Editing a nanobody against diamine N-acetyltransferase

The target is diamine N-acetyltransferase from Bacillota: MSGGKVKVKLRSLKPEDAPLMLEWMHDPSVVEKLQTNFAGKTLDDCLAFISAAEENSEDIHLAITQDGEDIYLGTVSLKHIRDGQAEFAITVRKCTMGTGCAIEAMRAILDYGIRELKLKRIYWCVDPENRRAVRFYDKNGFRRIPAPETRDYTPEQRLAYLWYEWTEEDTVPA

The starting nanobody, numbered sequentially along its chain: DVQLQESGGGLVQAGGSLRLSCAASGSTERFPYRGWWRQAPGKEREFVARILGDLPPILADSVKGRFTISIDSAENTLALQMNRLKPEDTAVYYCFALASNRYWGQGTQVTVSS

Folding the sequences together gives this model.
Amino acid sequence: MSGGKVKVKLRSLKPEDAPLMLEWMHDPSVVEKLQTNFAGKTLDDCLAFISAAEENSEDIHLAITQDGEDIYLGTVSLKHIRDGQAEFAITVRKCTMGTGCAIEAMRAILDYGIRELKLKRIYWCVDPENRRAVRFYDKNGFRRIPAPETRDYTPEQRLAYLWYEWTEEDTVPA
Amino acid sequence: DVQLQESGGGLVQAGGSLRLSCAASGSTERFPYRGWWRQAPGKEREFVARILGDLPPILADSVKGRFTISIDSAENTLALQMNRLKPEDTAVYYCFALASNRYWGQGTQVTVSS
């Protein structure tokens, strides 16, 4: 599929998303270089995550769907929201890769974070060995930064990962 | 500096209704994420309901069908309509708002007597 821009819709996670969430958790090509060991996760673990996400006062977790179809394609998140900052996260099903849905979902949540939540800065990290994710962020022009100060990562993790950010200035055309 | 103020709490008999309100002061900023949590004596604070932007509201299973959450955009106030109250709904109810920071109200007591 070449040509036109793909449209996505972000919505609250729901229990019906759990089987497809479990699908990507058990797909080695999706999770191989992620920090969490997902291979042992169960459907009940996914249901618990969805329930916790609905009730979370510190994070926003949303389902990615293609506009016009309410089928779960992945999860996109703003985590650790405090002091004008948040950490971005995204994980998508294998079938979503290469379709343009991931970058559109990322742009949507980053824009929401800046414009609606009034965040000053959104950051994230990736394992350098996750070459697909590194190429994805670099190809789309996201800016690398030195490791930020955060209590959510050990000093060793901060030094080991590649770090990116998105700010108010990035939402303004050049 | 944003401050949230709850009102509408009190004592009510089981089966009755109360309407809680939460006003924000110190900012005219609209808060896209708003909600209610509650804490009963000796228990952890628990989720009741929330609104995120224009998405459908989410309510805890224990209150679905009895509670309704809404926003009065003209007054920038958050409301929780609580119907068919039960003694287990007895708690301090806290208003919550999230944008660039998290804000909690000081809480309002709801007591449901048998």
């Amino acid at each position: 599929m070449s040509g036109g821009k793909v449209k996505v819709k972000l919505r609250s996670l729901k229990p019906e998303d759990a089987p497809l969430m479990l699908e990507w958790m058990h797909d080695p090509s999706v999770v191989e270089k992620l920090q969490t060991n997902f291979a042992g996760k169960t459907l009940d673990d996914c249901l618990a995550f969805i329930s916790a996400a609905e009730e979370n006062s510190e994070d926003i977790h949303l389902a990615i769907t293609q506009d016009g179809e309410d089928i779960y394609l992945g999860t996109v998140s703003l985590k650790h929201i405090r002091d004008g900052q948040a950490e971005f996260a995204i994980t998508v099903r294998k079938c979503t890769m290469g379709t343009g849905c991931a970058i559109e979902a990322m742009r949507a949540i980053l824009d929401y974070g800046i414009r609606e939540l009034k965040l000053k800065r959104i950051y994230w990290c990736v394992d350098p060995e996750n070459r697909r994710a590194v190429r994805f962020y670099d190809k789309n022009g996201f800016r690398r930064i030195p490791a930020p100060e955060t209590r959510d990562y050990t000093p060793e993790q901060r030094l080991a990962y590649l770090w990116y950010e998105w700010t108010e200035e990035d939402t303004v055309p050049a | 500096d944003v401050q949230l103020q709850e009102s509408g709490g009190g004592l009510v008999q089981a089966g009755g209704s109360l309407r809680l309100s939460c006003a924000a002061s110190g900012s005219t900023e609209r808060f896209p994420y708003r909600g209610w949590w509650r804490q009963a004596p000796g228990k952890e604070r628990e989720f009741v309901a929330r609104i995120l932007g224009d998405l459908p509201p989410i309510l805890a299973d224990s209150v679905k069908g009895r509670f309704t959450i809404s926003i009065d955009s003209a007054e920038n106030t958050l409301a929780l309509q609580m119907n068919r109250l039960k003694p287990e709904d007895t708690a301090v109810y806290y208003c919550f708002a999230l944008a660039s920071n998290r804000y909690w109200g000081q809480g309002t007591q709801v007591t449901v007597s048998s």

All structures and outcomes here are computed, so better and worse refer to predictions, not measured affinities.

Q: The starting nanobody is the first baseline. Its CDR1 residue Glu29 grazes target Lys118, and Pro32 rests on target Leu117. What happens with Glu29 to Phe and Pro32 to Thr?

A: Predicted affinity is essentially unchanged, and the baseline stays. Phe29 packs on Lys118 and Thr32 hydrogen-bonds to target Tyr112, while binder Trp104 loses target Ser57. Gains and losses may cancel.

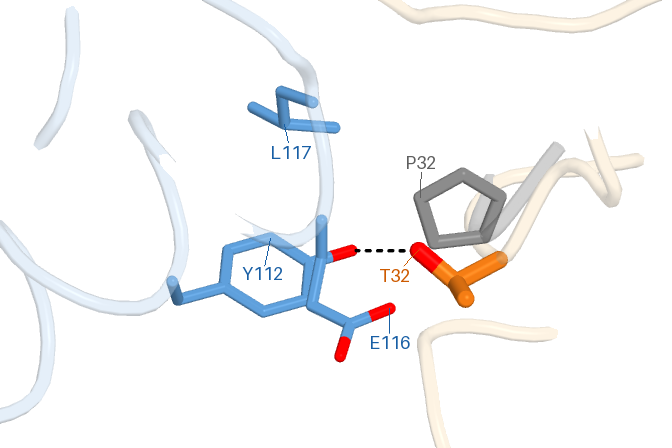
Pro32 to Thr near target Tyr112, Glu116 and Leu117, with the old side chain gray, the new orange and target residues blue. In every panel, a dashed line is a polar contact in that particular model; the description keeps to bonds found in a majority of the models.

Q: Binder Leu55 in CDR2 lies against target Arg11, and Ala99 in CDR3 against Leu117. How do Leu55 to Phe and Ala99 to Ser fare?

A: The pair scores below the baseline and is dropped. Phe55 adds target Leu10 and Leu62, but Ser99 only brushes Leu117. A polar group may suit that greasy spot poorly, though either edit could be responsible.

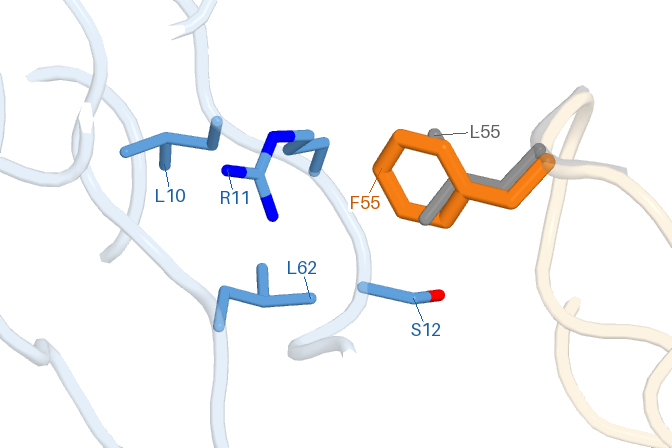
Leu55 to Phe, with target Leu10, Arg11, Ser12 and Leu62.

Q: Binder Tyr33 in CDR1 hydrogen-bonds to the backbone of target Asn56 and packs on Ile60. Arg102 in CDR3 contacts target Glu58 and the Ile81 backbone, close to positively charged Arg82. What about Tyr33 to Lys with Arg102 to Asn?

A: Predicted affinity rises, making this the baseline. Lys33 bonds to the backbones of target Asn56 and Asp59, Asn102 makes little contact, and binder Arg50 gains a salt bridge to target Glu54 and a hydrogen bond to Ser12. Lysine plausibly suits this acidic loop while asparagine relieves repulsion from Arg82, but the credit is shared.

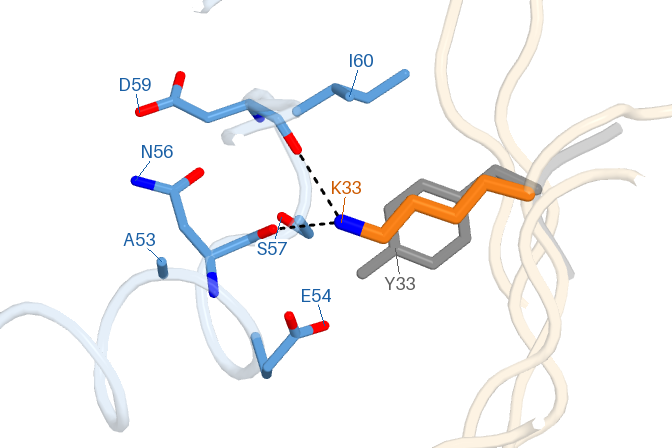
Tyr33 to Lys, with target Asn56, Asp59 and Ile60.

Q: Binder Pro32 now touches target Tyr112, Glu116 and Leu117, while Lys33 holds the loop backbone. What follows from Pro32 to Leu and Lys33 to Phe?

A: Predicted affinity falls sharply, and the edits are discarded. No reliable binding arrangement emerges. Phenylalanine lacks lysine's hydrogen-bonding tip, and removing proline may loosen CDR1.

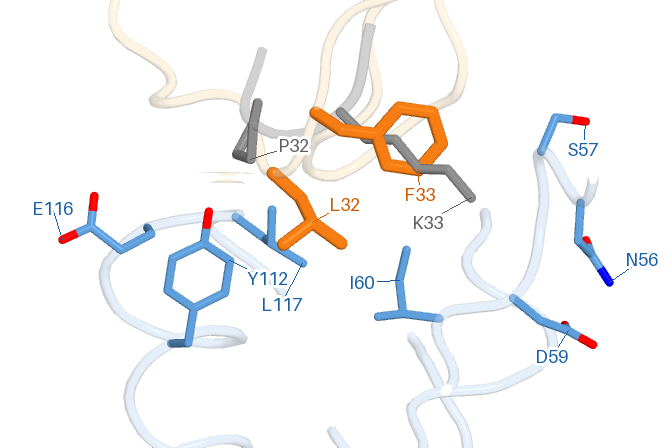
Pro32 to Leu and Lys33 to Phe, with target Asn56, Asp59, Tyr112 and Leu117.

Q: Binder Leu55 touches target Arg11, and Phe96 in CDR3 touches Ser57. What do Leu55 to Tyr and Phe96 to Trp do?

A: They are predicted to weaken binding and are not kept. Tyr55 and Trp96 add hydrogen bonds to the backbones of target Leu10 and Ser57 respectively, while binder Pro32 loses target Glu116. The larger rings may shift the fit, though the contacts give no clear explanation.

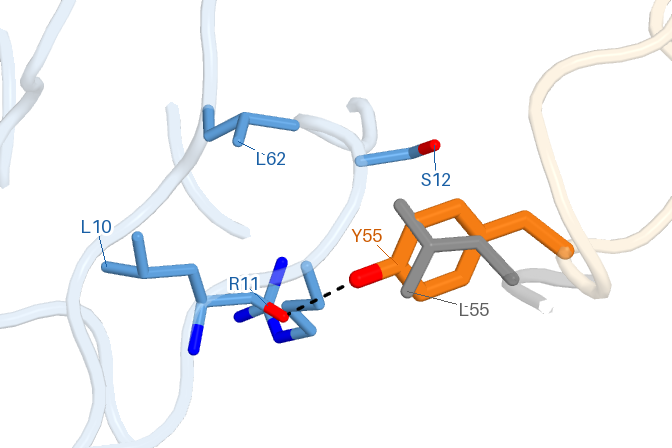
Leu55 to Tyr, with target Leu10, Arg11 and Ser12.

Q: Binder Pro56 in CDR2 has no consistent target contact, and Ala99 lightly touches target Ile81, Leu117 and Leu119. How does Pro56 to Leu with Ala99 to Tyr compare?

A: It scores far below the baseline, which stands. Leu56 also stays clear of the target, and Tyr99 packs on Leu117 and Lys118. A changed CDR2 shape or an awkward ring could be the cause.

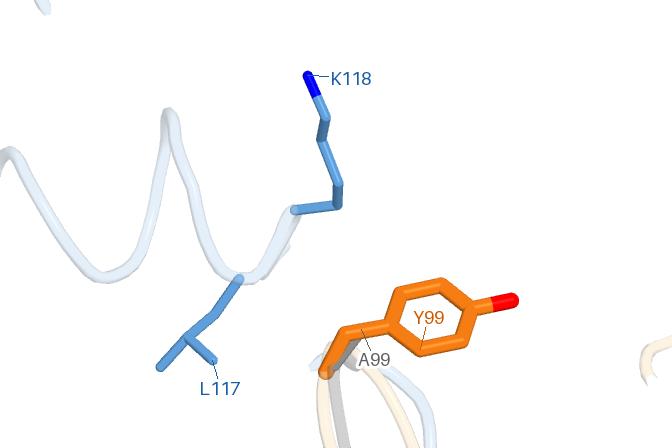
Ala99 to Tyr, with target Leu117 and Lys118.

Q: Binder Gly53 in CDR2 just reaches target Tyr112. What is the effect of Gly53 to Val?

A: Predicted affinity falls steeply, so glycine stays. Val53 does pack on Tyr112, but its branched side chain may crowd the site or prevent a backbone bend that glycine allows.

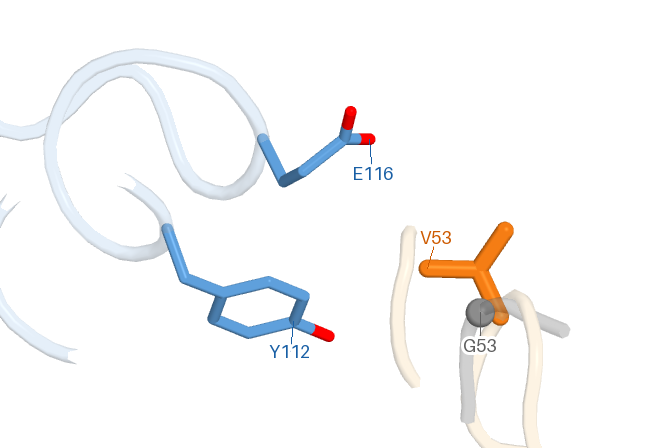
Gly53 to Val, with target Tyr112 and Glu116.

Q: Binder Arg50 in CDR2 bonds to target Ser12 and Glu54. Ser100 in CDR3 forms backbone-to-backbone hydrogen bonds with target Asp83, Gly84 and Leu117. What comes of Arg50 to Ile and Ser100 to His?

A: The pair is predicted to weaken binding greatly and is set aside. His100 keeps the backbone bonds, whereas Ile50 loses both polar links. That points toward position 50, without clearing histidine.

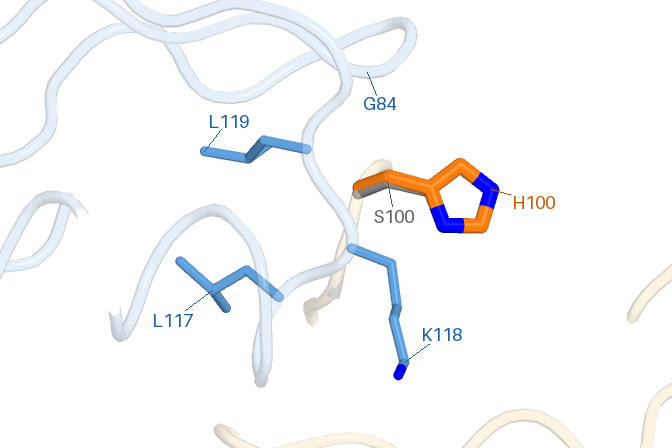
Ser100 to His, with target Gly84, Leu117, Lys118 and Leu119.

Q: Binder Leu98 in CDR3 sits against target Ile81. What does Leu98 to Met do?

A: It scores above the baseline and replaces it. Met98 touches both Ile60 and Ile81, suggesting that a longer, flexible hydrophobic chain fits this patch better. Binder Trp37 and Phe47, in the framework, also gain hydrogen bonds with target Glu55, and Lys33 swaps target Asn56 for Ser57.

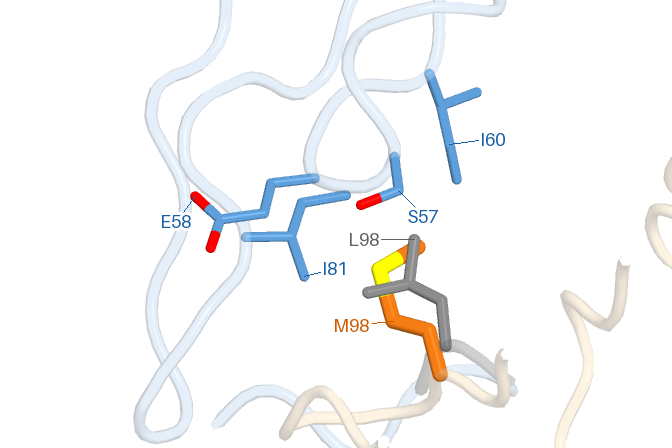
Leu98 to Met, with target Ile60 and Ile81.

Q: Binder Ala99 rests on target Leu117. How does Ala99 to Arg fare?

A: It scores level with the baseline, so alanine remains. Arg99 packs on target Lys118, where like charges may offset the added contact. The position evidently has room for a long, flexible chain.

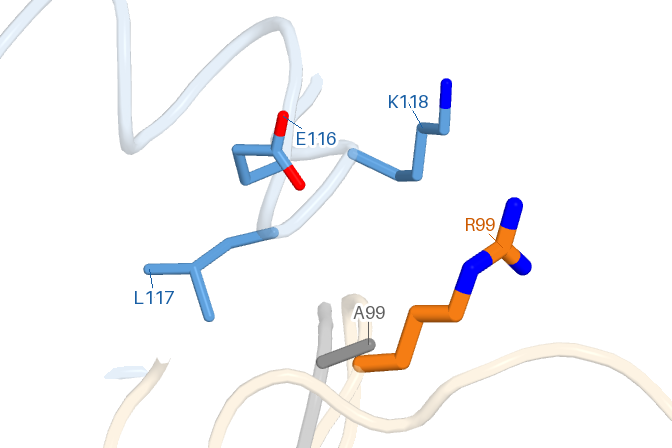
Ala99 to Arg, with target Glu116, Leu117 and Lys118.

Q: Binder Asn102 now packs on target Glu58 and bonds to the Ile81 backbone. What happens with Asn102 to Lys?

A: Predicted affinity falls, and asparagine is retained. Lys102 forms a salt bridge with Glu58, but binder Trp37 loses its bond to target Glu55. Like the original arginine, lysine may pay for bringing positive charge near target Arg82.

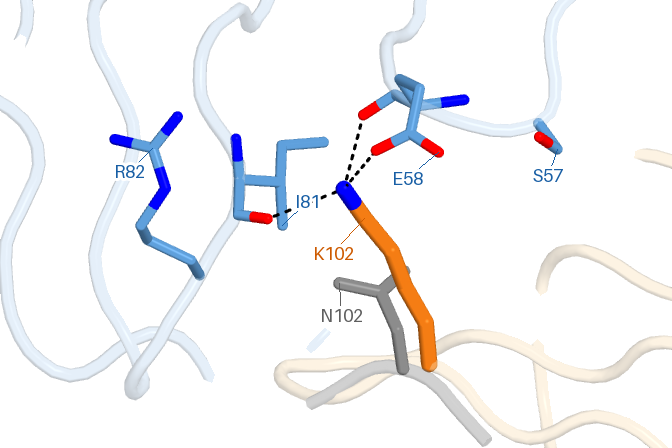
Asn102 to Lys, with target Glu58, Ile81 and Arg82.

Q: Binder Leu52 in CDR2 packs on target Ile60. Does Leu52 to Ile matter?

A: It is predicted to weaken binding and is dropped. Ile52 still touches Ile60, but binder Met98 no longer does, and Ser100 loses target Leu119. The different branching may disturb neighboring packing.

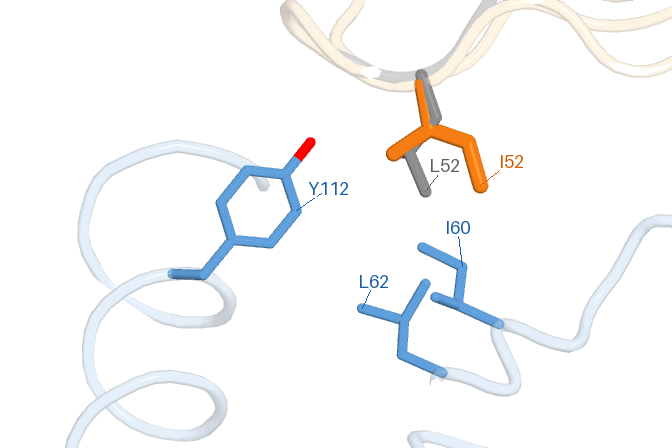
Leu52 to Ile, with target Ile60, Leu62 and Tyr112.

Q: Binder Arg50 hydrogen-bonds to target Ser12 and forms a salt bridge with Glu54. What about Arg50 to Ser?

A: The design scores far below the baseline, so arginine stays. Ser50 scarcely reaches Glu54, and both links disappear. This lone edit suggests that arginine's reach and positive charge matter greatly.

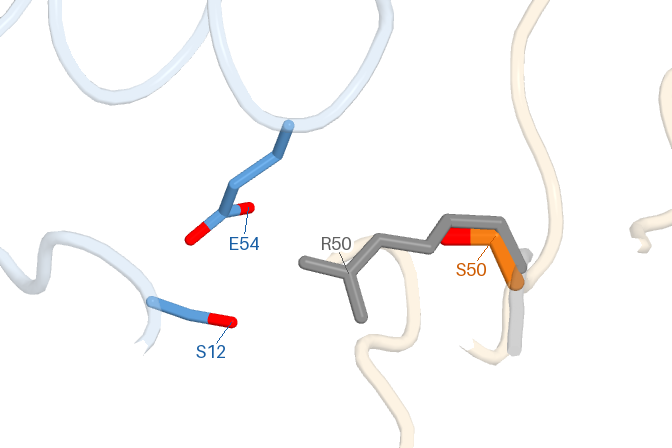
Arg50 to Ser, with target Ser12 and Glu54.

Q: Binder Leu52 shares target Ile60 with Met98. What follows from Leu52 to Met?

A: Predicted affinity falls, leaving the baseline in place. Met52 keeps the contact while Met98 loses it, as happened with isoleucine. Leucine's shape probably lets both residues fit.

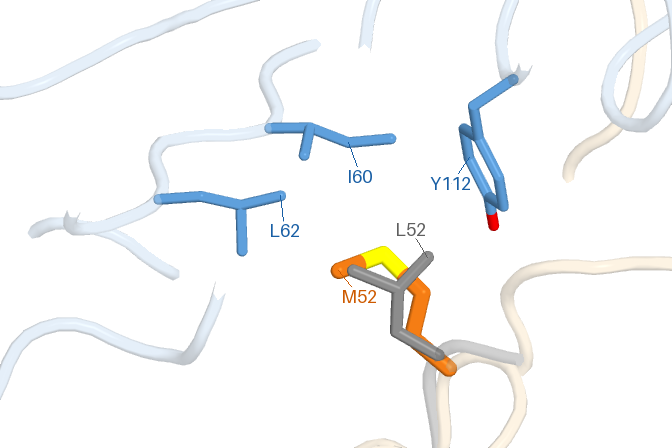
Leu52 to Met, with target Ile60, Leu62 and Tyr112.

Q: Binder Arg50 links to target Ser12 and Glu54, and Leu55 leans on Arg11. How do Arg50 to Asp and Leu55 to Met compare?

A: They are predicted to weaken binding severely and are rejected. The complex cannot be modelled with confidence. Aspartate would put negative charge opposite Glu54, a likely cause, although methionine's share is unknown.

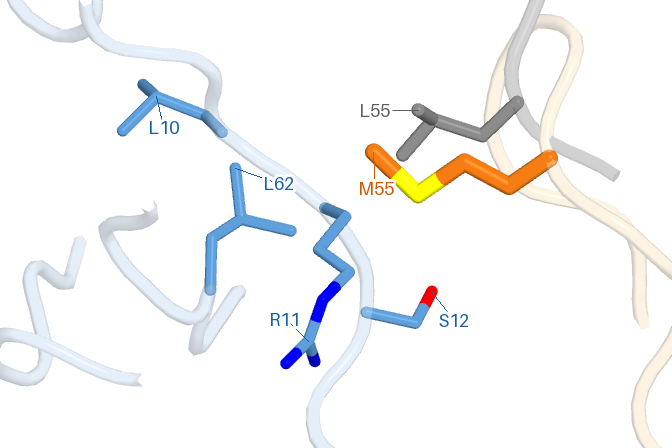
Leu55 to Met, with target Leu10, Arg11, Ser12 and Leu62.

Q: Binder Met98 covers target Ile60 and Ile81, while Ser100 adds packing on target Lys118 and Leu119 to its backbone bonds. What do Met98 to Asn and Ser100 to Asp do?

A: Predicted affinity falls a long way, and neither edit is kept. The binder's placement becomes uncertain. Asparagine probably suits the two isoleucines poorly, and aspartate may be repelled by target Asp83.

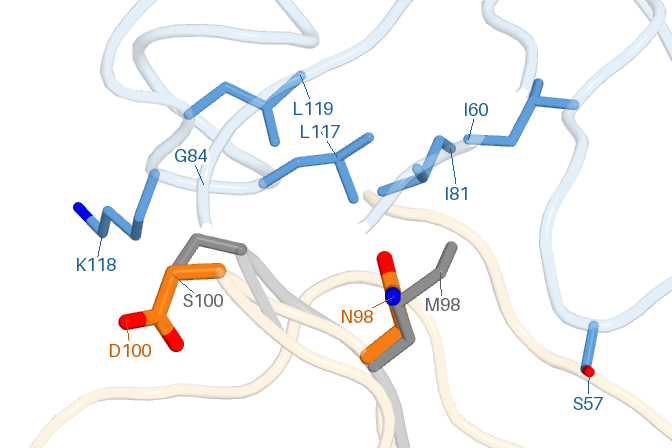
Met98 to Asn and Ser100 to Asp, with target Ile60, Ile81, Gly84 and Leu119.

The best design carries Tyr33 to Lys, Leu98 to Met and Arg102 to Asn. It scores far above the start, with a confidently predicted interface.

Its sequence is: DVQLQESGGGLVQAGGSLRLSCAASGSTERFPKRGWWRQAPGKEREFVARILGDLPPILADSVKGRFTISIDSAENTLALQMNRLKPEDTAVYYCFAMASNNYWGQGTQVTVSS

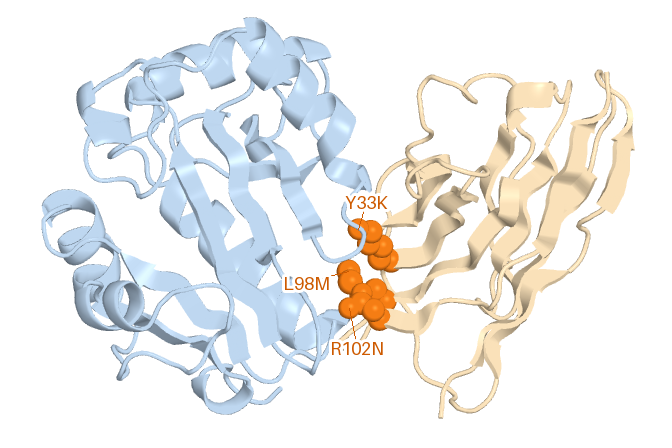
The final complex, with the target pale blue, the binder pale orange and side chains that differ from the start as orange spheres.

The predictions favor a binder that meets the target's acidic stretch, Glu54 to Asp59, with positive charge in the right places: Arg50 reaching Glu54 and Ser12, and Lys33 bonding to the loop backbone. Binder Trp37, Phe47, Phe96 and Trp104 lay aromatic rings along the same stretch. The hydrophobic patch at target Ile60 and Ile81 is best served by Leu52 and Met98, while binder Ser100 and Asn101 hydrogen-bond to the target backbone around Asp83.

They also favor glycine at binder position 53 and neutral asparagine at 102, and tolerate alanine or arginine at 99. They argue against replacing Arg50, reshaping Leu52 or placing positive charge near target Arg82. Aromatic rings at 55 and a polar residue at 98 also fare poorly, though only paired edits test them. An added contact is not, by itself, a sign of higher predicted affinity.